# Designing a minibinder against peptide deformylase

The surface we are looking at belongs to peptide deformylase from Micrococcaceae. It consists of a helix bearing several aspartates and a tyrosine, the loop that follows, nearby strands and the start of the chain. A 66-residue minibinder covers it with its first two helices. Every structure and binding effect here is computed rather than measured.

The target sequence: MTILSIRTVGDPVLRSECEPITVFDRELAKLIDDMLDTMYDVEGVGLAGPQIGISKQIFTFGGIDDREGYIINPVLETGTEPQEGGEGCLSVPGMKSDTPRMNWARVRGVDKTGKPLVLEGEGLFARMLQHETDHLHGKLFIDRLIGEDRKRVMRAIRAVDYNQVTAQTSAERAMRVGGSFGASLGSFSA

The starting binder: MREELTPAEEEIVRLAEEYFRRRRGRRFRYFRHLGRFGRIFLRRQFRRRGLDPDRAEAFLRRYFRR

Structure prediction before any mutation:
């Protein structure tokens, strides 16, 4: 049982374009299992490669409509009808906000053997597809916030980053990247 | 005081206790306080080890009520 460390906002890996996966071997299969274990342990419904320090085009999902799986090298397509709802993110701990998303989404990619895989849905599942795909392009849900929600969340993130740096310096003699505090809270965390 | 456990029962308890240790608080005094994701996580671990998830859950429910 391997539980991977979650990278949090401020880590450069969360802001990079991810590389496609081109090698489909047993290490990839192990990574998928480790990501699923980690995702459920931290109570997330989705987990993208960058969130565990891997700049590769992969995400896992589970706990929505009894659907569980993964996809590699996904390409996202969305409808035009918006949905209402909030998001949180394992990599932006303690932050939640209503987040604009489309009601329908589809990703086309491959499975762990390189065979075509298509995932499609509406509502929360579509929200997850859009959220996790954003991670693979260096985007966080906070980038989609608008108006006062954006201002409030961005101020809160800066306050947390300052306190986090101060606390880490006081509590530990060496800098450590990717130390995350704890479990996910809320209706949607990825 | 521990009762004698089979090797399978020891593994089931070990997996659950490791999960509880990674989380803080006292809400895991009873198995029913294990959230949906914790149940999914543990059931994944049971299946990977060839353990029946339903029987393992039933055992844990009794074990953690003591």
């Amino acid at each position: 049982m391997t539980i991977l460390s979650i990278r949090t906002v401020g880590d450069p890996v969360l802001r990079s374009e991810c590389e496609p996966i081109t090698v489909f071997d047993r290490e990839l299969a192990k990574l998928i299992d480790d990501m699923l274990d980690t995702m459920y342990d931290v109570e997330g419904v989705g987990l993208a490669g960058p969130q565990i320090g891997i700049s590769k085009q992969i995400f896992t999902f589970g706990g929505i409509d009894d659907r569980e799986g993964y996809i590699i090298n996904p390409v996202l397509e969305t409808g035009t009808e918006p949905q209402e709802g909030g998001e949180g993110c394992l990599s932006v701990p303690g932050m939640k906000s209503d987040t604009p998303r489309m009601n329908w989404a589809r990703v086309r990619g491959v499975d762990k053997t390189g065979k075509p895989l298509v995932l499609e849905g509406e509502g929360l599942f579509a929200r997850m597809l859009q959220h996790e795909t954003d991670h693979l392009h260096g985007k966080l849900f906070i980038d989609r916030l608008i108006g006062e929600d954006r201002k409030r969340v961005m101020r809160a993130i800066r306050a947390v980053d300052y306190n986090q740096v101060t606390a880490q310096t006081s509590a530990e003699r060496a800098m450590r990247v990717g130390g995350s505090f704890g479990a996910s809270l809320g209706s949607f965390s990825a | 005081m521990r009762e004698e456990l089979t090797p399978a029962e020891e593994e089931i308890v070990r997996l659950a206790e490791e999960y509880f240790r990674r989380r803080r608080g006292r809400r895991f005094r009873y198995f029913r306080h294990l959230g949906r994701f914790g149940r999914i996580f543990l059931r994944r671990q049971f299946r990977r080890r060839g353990l029946d998830p339903d029987r393992a859950e039933a055992f844990l429910r009794r074990y953690f009520r003591r």

At the outset, the binder's first helix sets E18 against target M1, and R22 and R23 against target D41 and E43. On its second helix, R36 meets target G63, while F37, I40 and F41 surround target Y40. Binder R44, Q45 and R48 converge on target D37. Each candidate changes the binder, starting from the best design so far.

1. We assess E to Q at position 18, R to M at 23, F to Y at 41 and Q to A at 45; the binder is predicted to fall far short of the starting design. No reliable placement emerges. Methionine cannot keep the salt bridge to target E43, alanine cannot keep the hydrogen bond to target D37, and tyrosine adds a hydroxyl to a closely surrounded ring. Any of these might contribute.

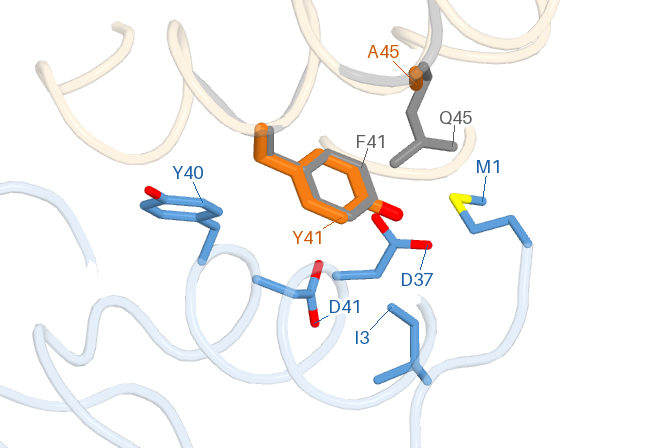
F to Y at 41 and Q to A at 45, laid onto the earlier pose, with old side chains gray, new ones orange and target M1, I3, D37, Y40 and D41 blue. In every panel, a dashed line is a polar contact in that particular model; only those that persist from model to model count as bonds in the text.

2. With I to L at position 40, the modelled association seems to improve. Both side chains rest against target Y40, but the surroundings adjust. Binder F37 trades target Y40 for G44, binder R47 gains a salt bridge to target E68, and binder R48 reaches target D33. Leucine branches farther from the backbone, which may let the helix settle more comfortably. We carry L40 forward.

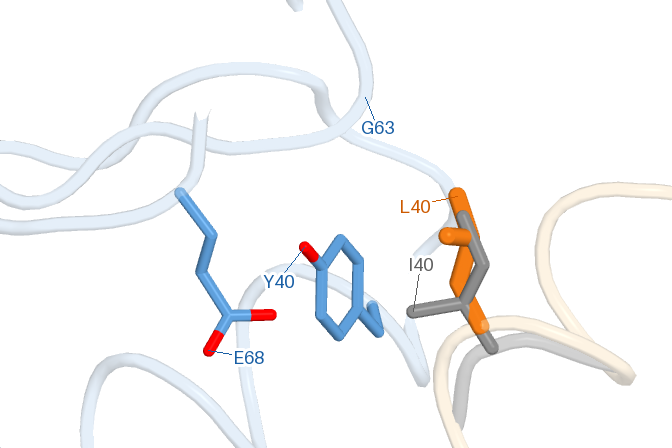
I to L at 40, beside target Y40, G63 and E68.

3. Consider Y to F at position 19, R to T at 36, F to Y at 37 and R to M at 44. Relative to the best design so far, predicted affinity is sharply lowered, and the binder's position becomes uncertain. Binder R44 had paired with target D33, D37 and E68. Leaving those acids beside a neutral methionine is a plausible cause, though the other changes may share the blame.

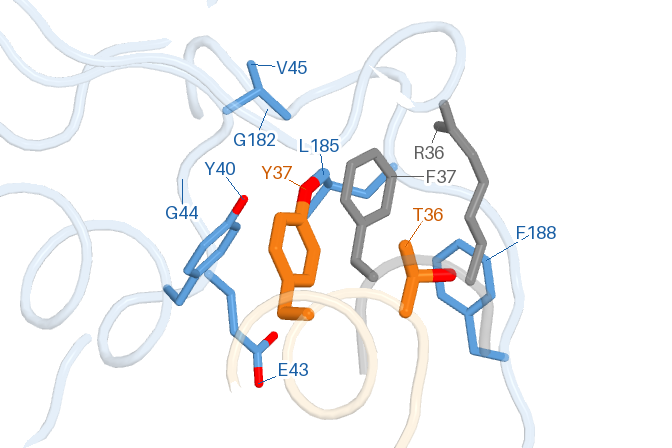
F to Y at 37 and R to T at 36, with target residues including Y40, E43, G44 and V45.

4. Judged against the best design so far, the variant with F to Y at position 37 has a looser predicted hold. The ring still meets target E43 and G44 but loses V45. Since only a hydroxyl is added, this loop appears to prefer a wholly nonpolar ring. Binder F37 stays.

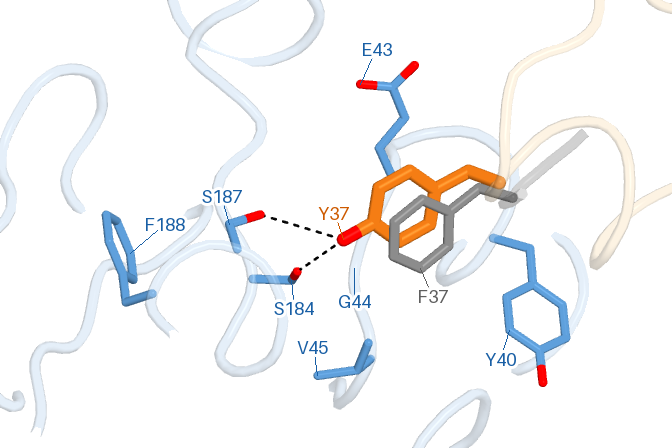
F to Y at 37, with target residues including E43, G44 and V45.

5. Once E to D at position 4 and R to K at 23 are in the sequence, affinity is expected to be higher. Position 4 makes no lasting contact either way. Binder K23 keeps the hydrogen bond to the backbone of target D41 but gives up the salt bridge to E43, and binder R44 loses its hydrogen bond to the backbone of target D33. These losses do not explain the gain. Both changes go forward.

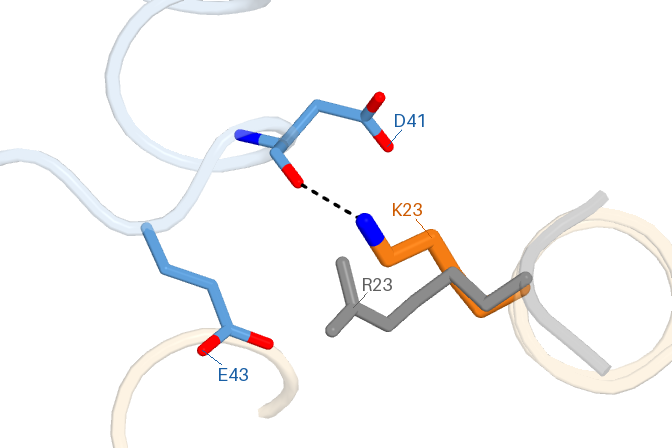
R to K at 23, beside target D41 and E43.

6. We assess R to Y at both positions 36 and 44; the binder is predicted to do far worse than the best design so far, with no dependable bound arrangement. Binder R36 had hydrogen-bonded to the backbone of target G63, and binder R44 had bridged three acids. Uncharged, rigid tyrosines probably substitute poorly, though we cannot separate the two effects.

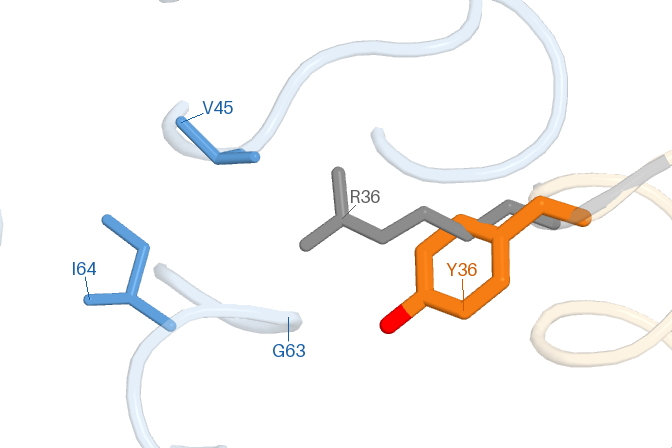
R to Y at 36, laid onto the earlier pose near target V45, G63 and I64.

7. With E to K at position 18, Y to N at 19, R to K at 22 and F to Y at 37, the modelled association seems to deteriorate greatly. Binder K18 grazes target M1, position 19 loses a faint contact with target D41, and binder K22 keeps the salt bridge to that aspartate. Binder Y37 exchanges target G44 for A183. That tyrosine is unfavorable alone and probably contributes, but the contacts hardly explain so large a drop.

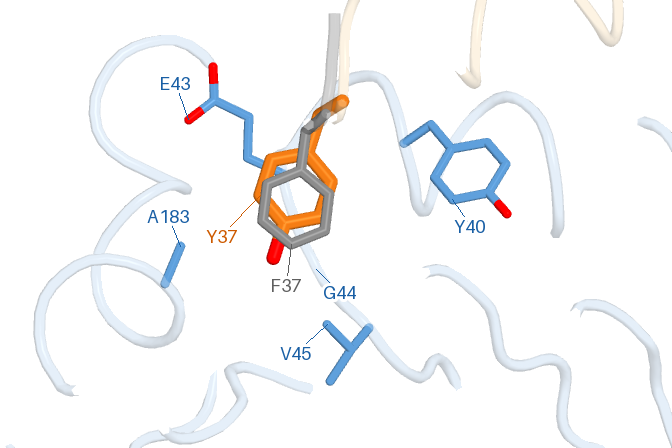
F to Y at 37, among target Y40, E43, G44, V45 and A183.

8. Consider R to N at position 22 and L to V at 40. Computed affinity falls far below that of the best design so far. Position 22 swaps its salt bridge with target D41 for a backbone hydrogen bond with target R176. Binder V40 still touches target Y40, but the binder shifts, gaining a few contacts while its R47 and R48 lose salt bridges to target E68 and D33. The missing charge, the smaller side chain or both may be responsible.

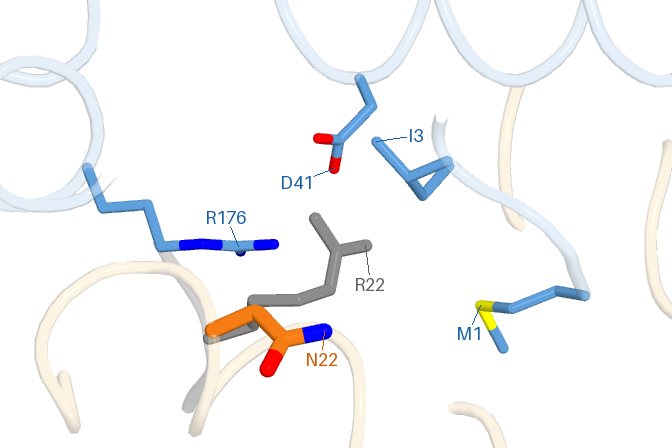
R to N at 22, with target M1, I3, D41 and R176.

9. Judged against the best design so far, the variant with L to F at position 40, F to H at 41, Q to M at 45 and R to Q at 48 has a much looser predicted hold. Its placement is unresolved. Binder F41 had spanned target M1, I3, D37, Y40 and D41, a patch that may suit polar histidine poorly. Target D37 also stands to lose a hydrogen bond and a salt bridge.

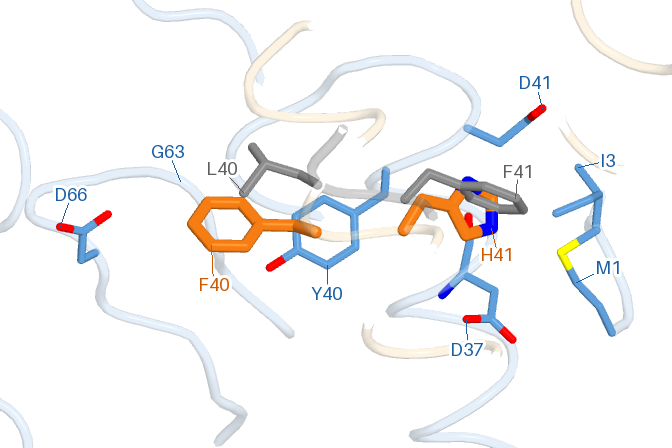
F to H at 41 and L to F at 40, with target residues including M1, I3, D37 and Y40.

10. Once Y to F at position 19, K to Y at 23, F to V at 37 and R to M at 44 are in place, affinity is expected to be far lower. No convincing complex results. Valine offers the target's E43 to V45 loop less surface than phenylalanine does, and the acidic cluster again loses its arginine. Both are plausible costs.

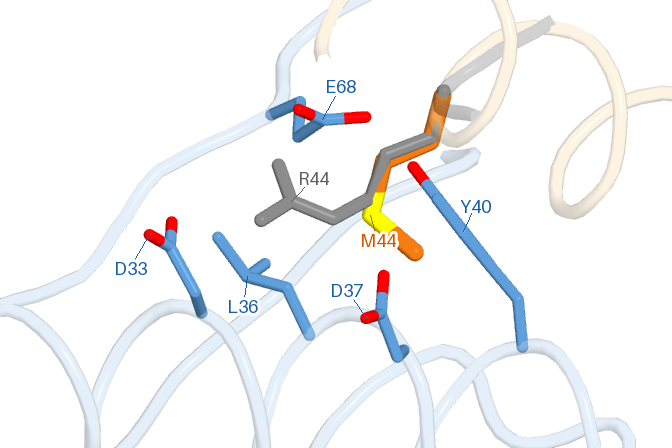
R to M at 44, laid onto the earlier pose beside target D33, L36, D37, Y40 and E68.

11. We assess Y to S at position 30; the binder is predicted to perform much like the best design so far. Neither side chain at this loop position steadily touches the target, which probably explains the indifference. We keep the tyrosine.

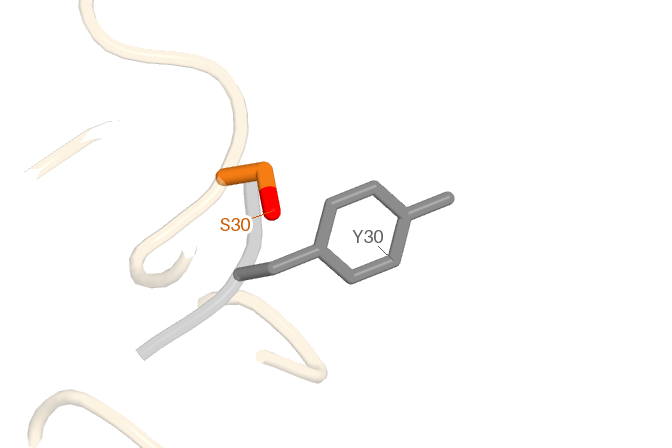
Y to S at 30, with no target residue close enough to draw.

12. With E to R at position 18, K to R at 23, F to G at 37 and R to H at 44, the modelled association seems to deteriorate severely. The binder cannot be placed reliably. Glycine removes the ring lying on the target loop and may destabilize the binder's helix. Histidine is short and mostly neutral, so it is unlikely to bridge three acids as arginine does.

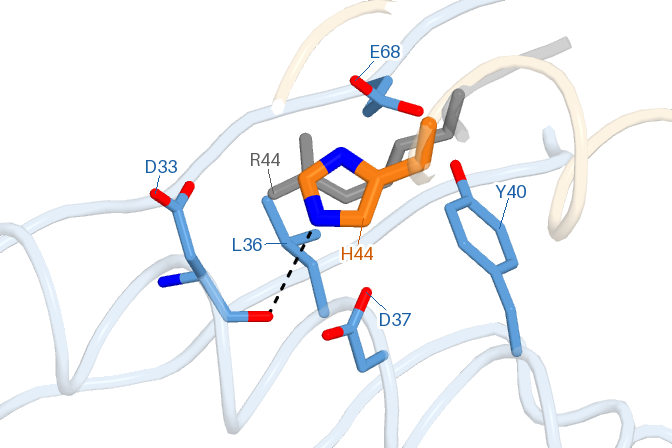
R to H at 44, with target D33, L36, D37, Y40 and E68.

13. Consider R to F at position 24. Relative to the best design so far, predicted affinity is about the same. Although next to binder K23, this position has no steady contact before or after, so even very different chemistry seems tolerated. The arginine stays.

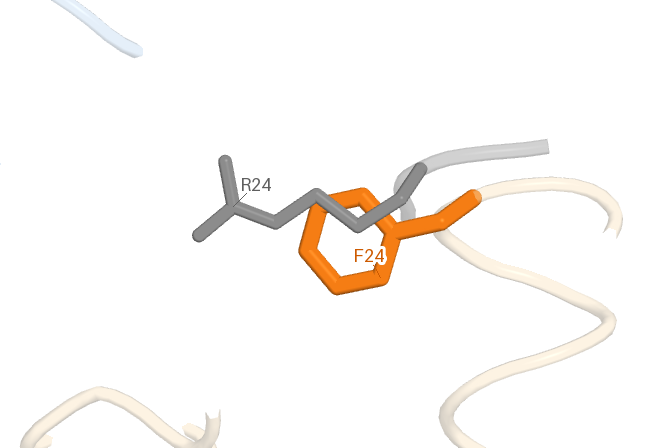
R to F at 24, with no target residue within drawing range.

14. Judged against the best design so far, the variant with F to L at position 28, H to E at 33, L to I at 34 and R to L at 47 has a firmer predicted hold. The first three lie in a binder loop without lasting target contacts. Position 47 loses its salt bridge to target E68, binder R48 lets go of target D33, and binder R36 gains packing against target G63. The contacts offer no clear explanation, and no single change can take the credit. All four go forward.

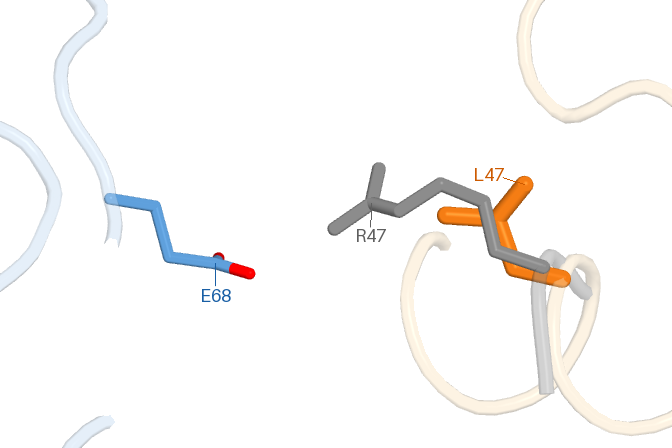
R to L at 47, near target E68.

15. Once R to H at position 22, R to N at 24, L to S at 40 and R to Y at 44 are in the sequence, affinity is expected to be much lower. No trustworthy pose is found. The arginines at 22 and 44 had paired with four target acids, and the leucine had rested on target Y40. Losing charge and nonpolar packing together is probably too much.

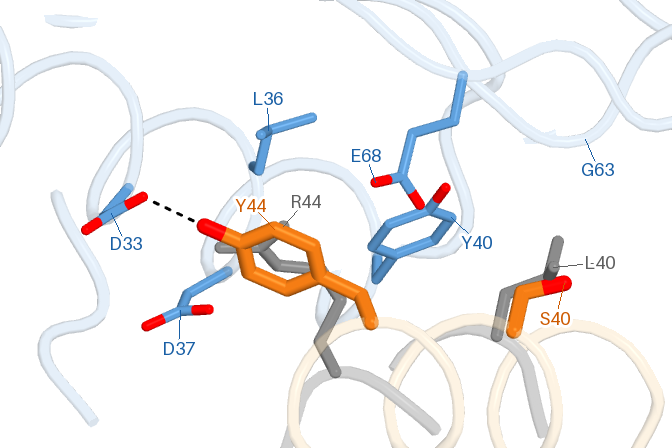
R to Y at 44 and L to S at 40, with target residues including D33, D37, Y40 and E68.

16. We assess K to R at position 23, L to A at 40, L to R at 47 and F to L at 59; the binder is predicted to underperform the best design so far. Binder R23 regains the salt bridge to target E43 and rests against D41, but loses the lysine's contact with target V177. Positions 47 and 59 make no steady contact. Binder A40 still reaches target Y40, though its smaller surface may be part of the cost.

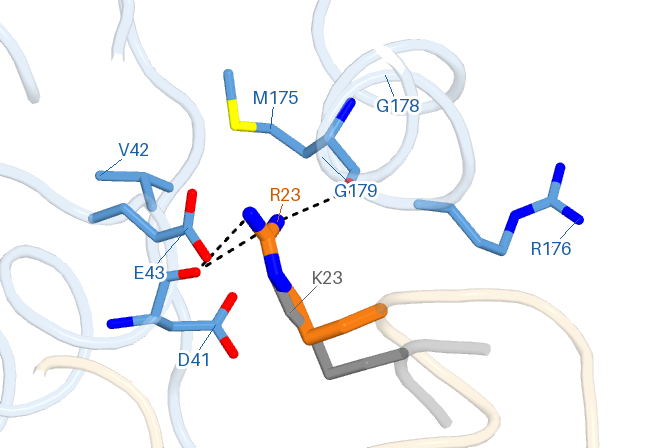
K to R at 23, with target residues including D41, V42, E43 and R176.

17. With R to K at position 39 and E to L at 57, the modelled association seems to hold. These positions, on the binder's second and third helices, have no lasting target contact in either form, which fits the result. Neither change is kept.

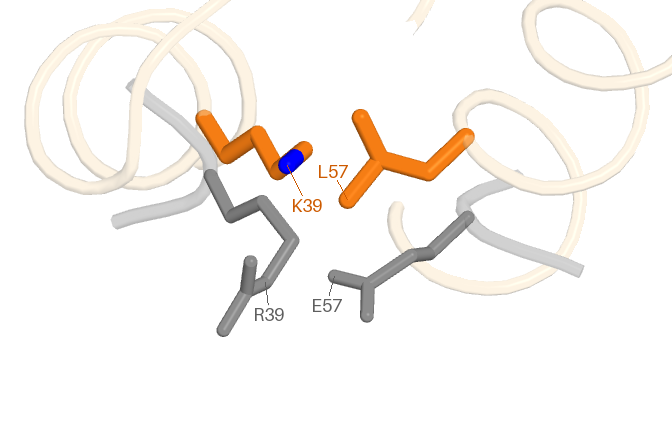
R to K at 39 and E to L at 57, with no target residue near enough to show.

The best design overall is candidate 14, which also inherits the changes from candidates 2 and 5. It is predicted to bind far better than the starting design, through a confidently modelled interface.

Its sequence: MREDLTPAEEEIVRLAEEYFRRKRGRRLRYFREIGRFGRLFLRRQFLRRGLDPDRAEAFLRRYFRR

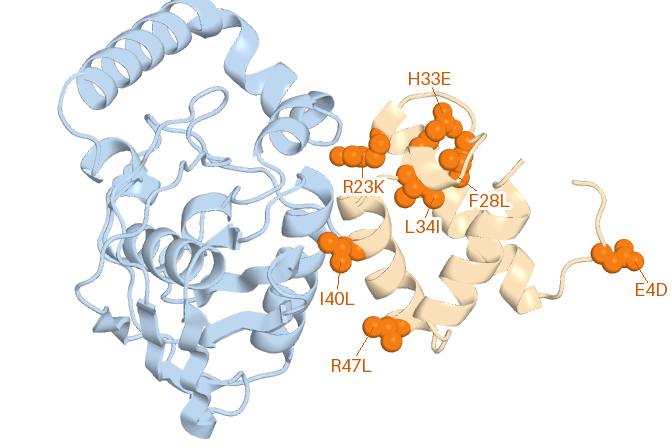
The whole final complex, with the target pale blue, the binder pale orange and side chains that differ from the start as orange spheres.

So what does this target want? The predictions favor positive charge facing its acids. Binder R44 pairs with target D33, D37 and E68, binder R22 with target D41, and binder R48 with target D37, which also takes a hydrogen bond from binder Q45. Every candidate replacing R22 or R44 fares far worse, although always with other changes alongside. Binder K23 and R36 add hydrogen bonds to the target's backbone.

Between these charges, the predictions favor well-fitted nonpolar side chains: binder F37 on the target loop, L40 on target Y40, and F41 between the target's helix and the start of its chain. Single changes support leucine over isoleucine at 40 and phenylalanine over tyrosine at 37, while the case for F41 rests on its contacts and on combined changes.

The predictions argue against making this core smaller or more polar, and against neutralizing the central arginines. They do not reward every salt bridge, however: those from binder positions 23 and 47 both disappear in candidates that improve.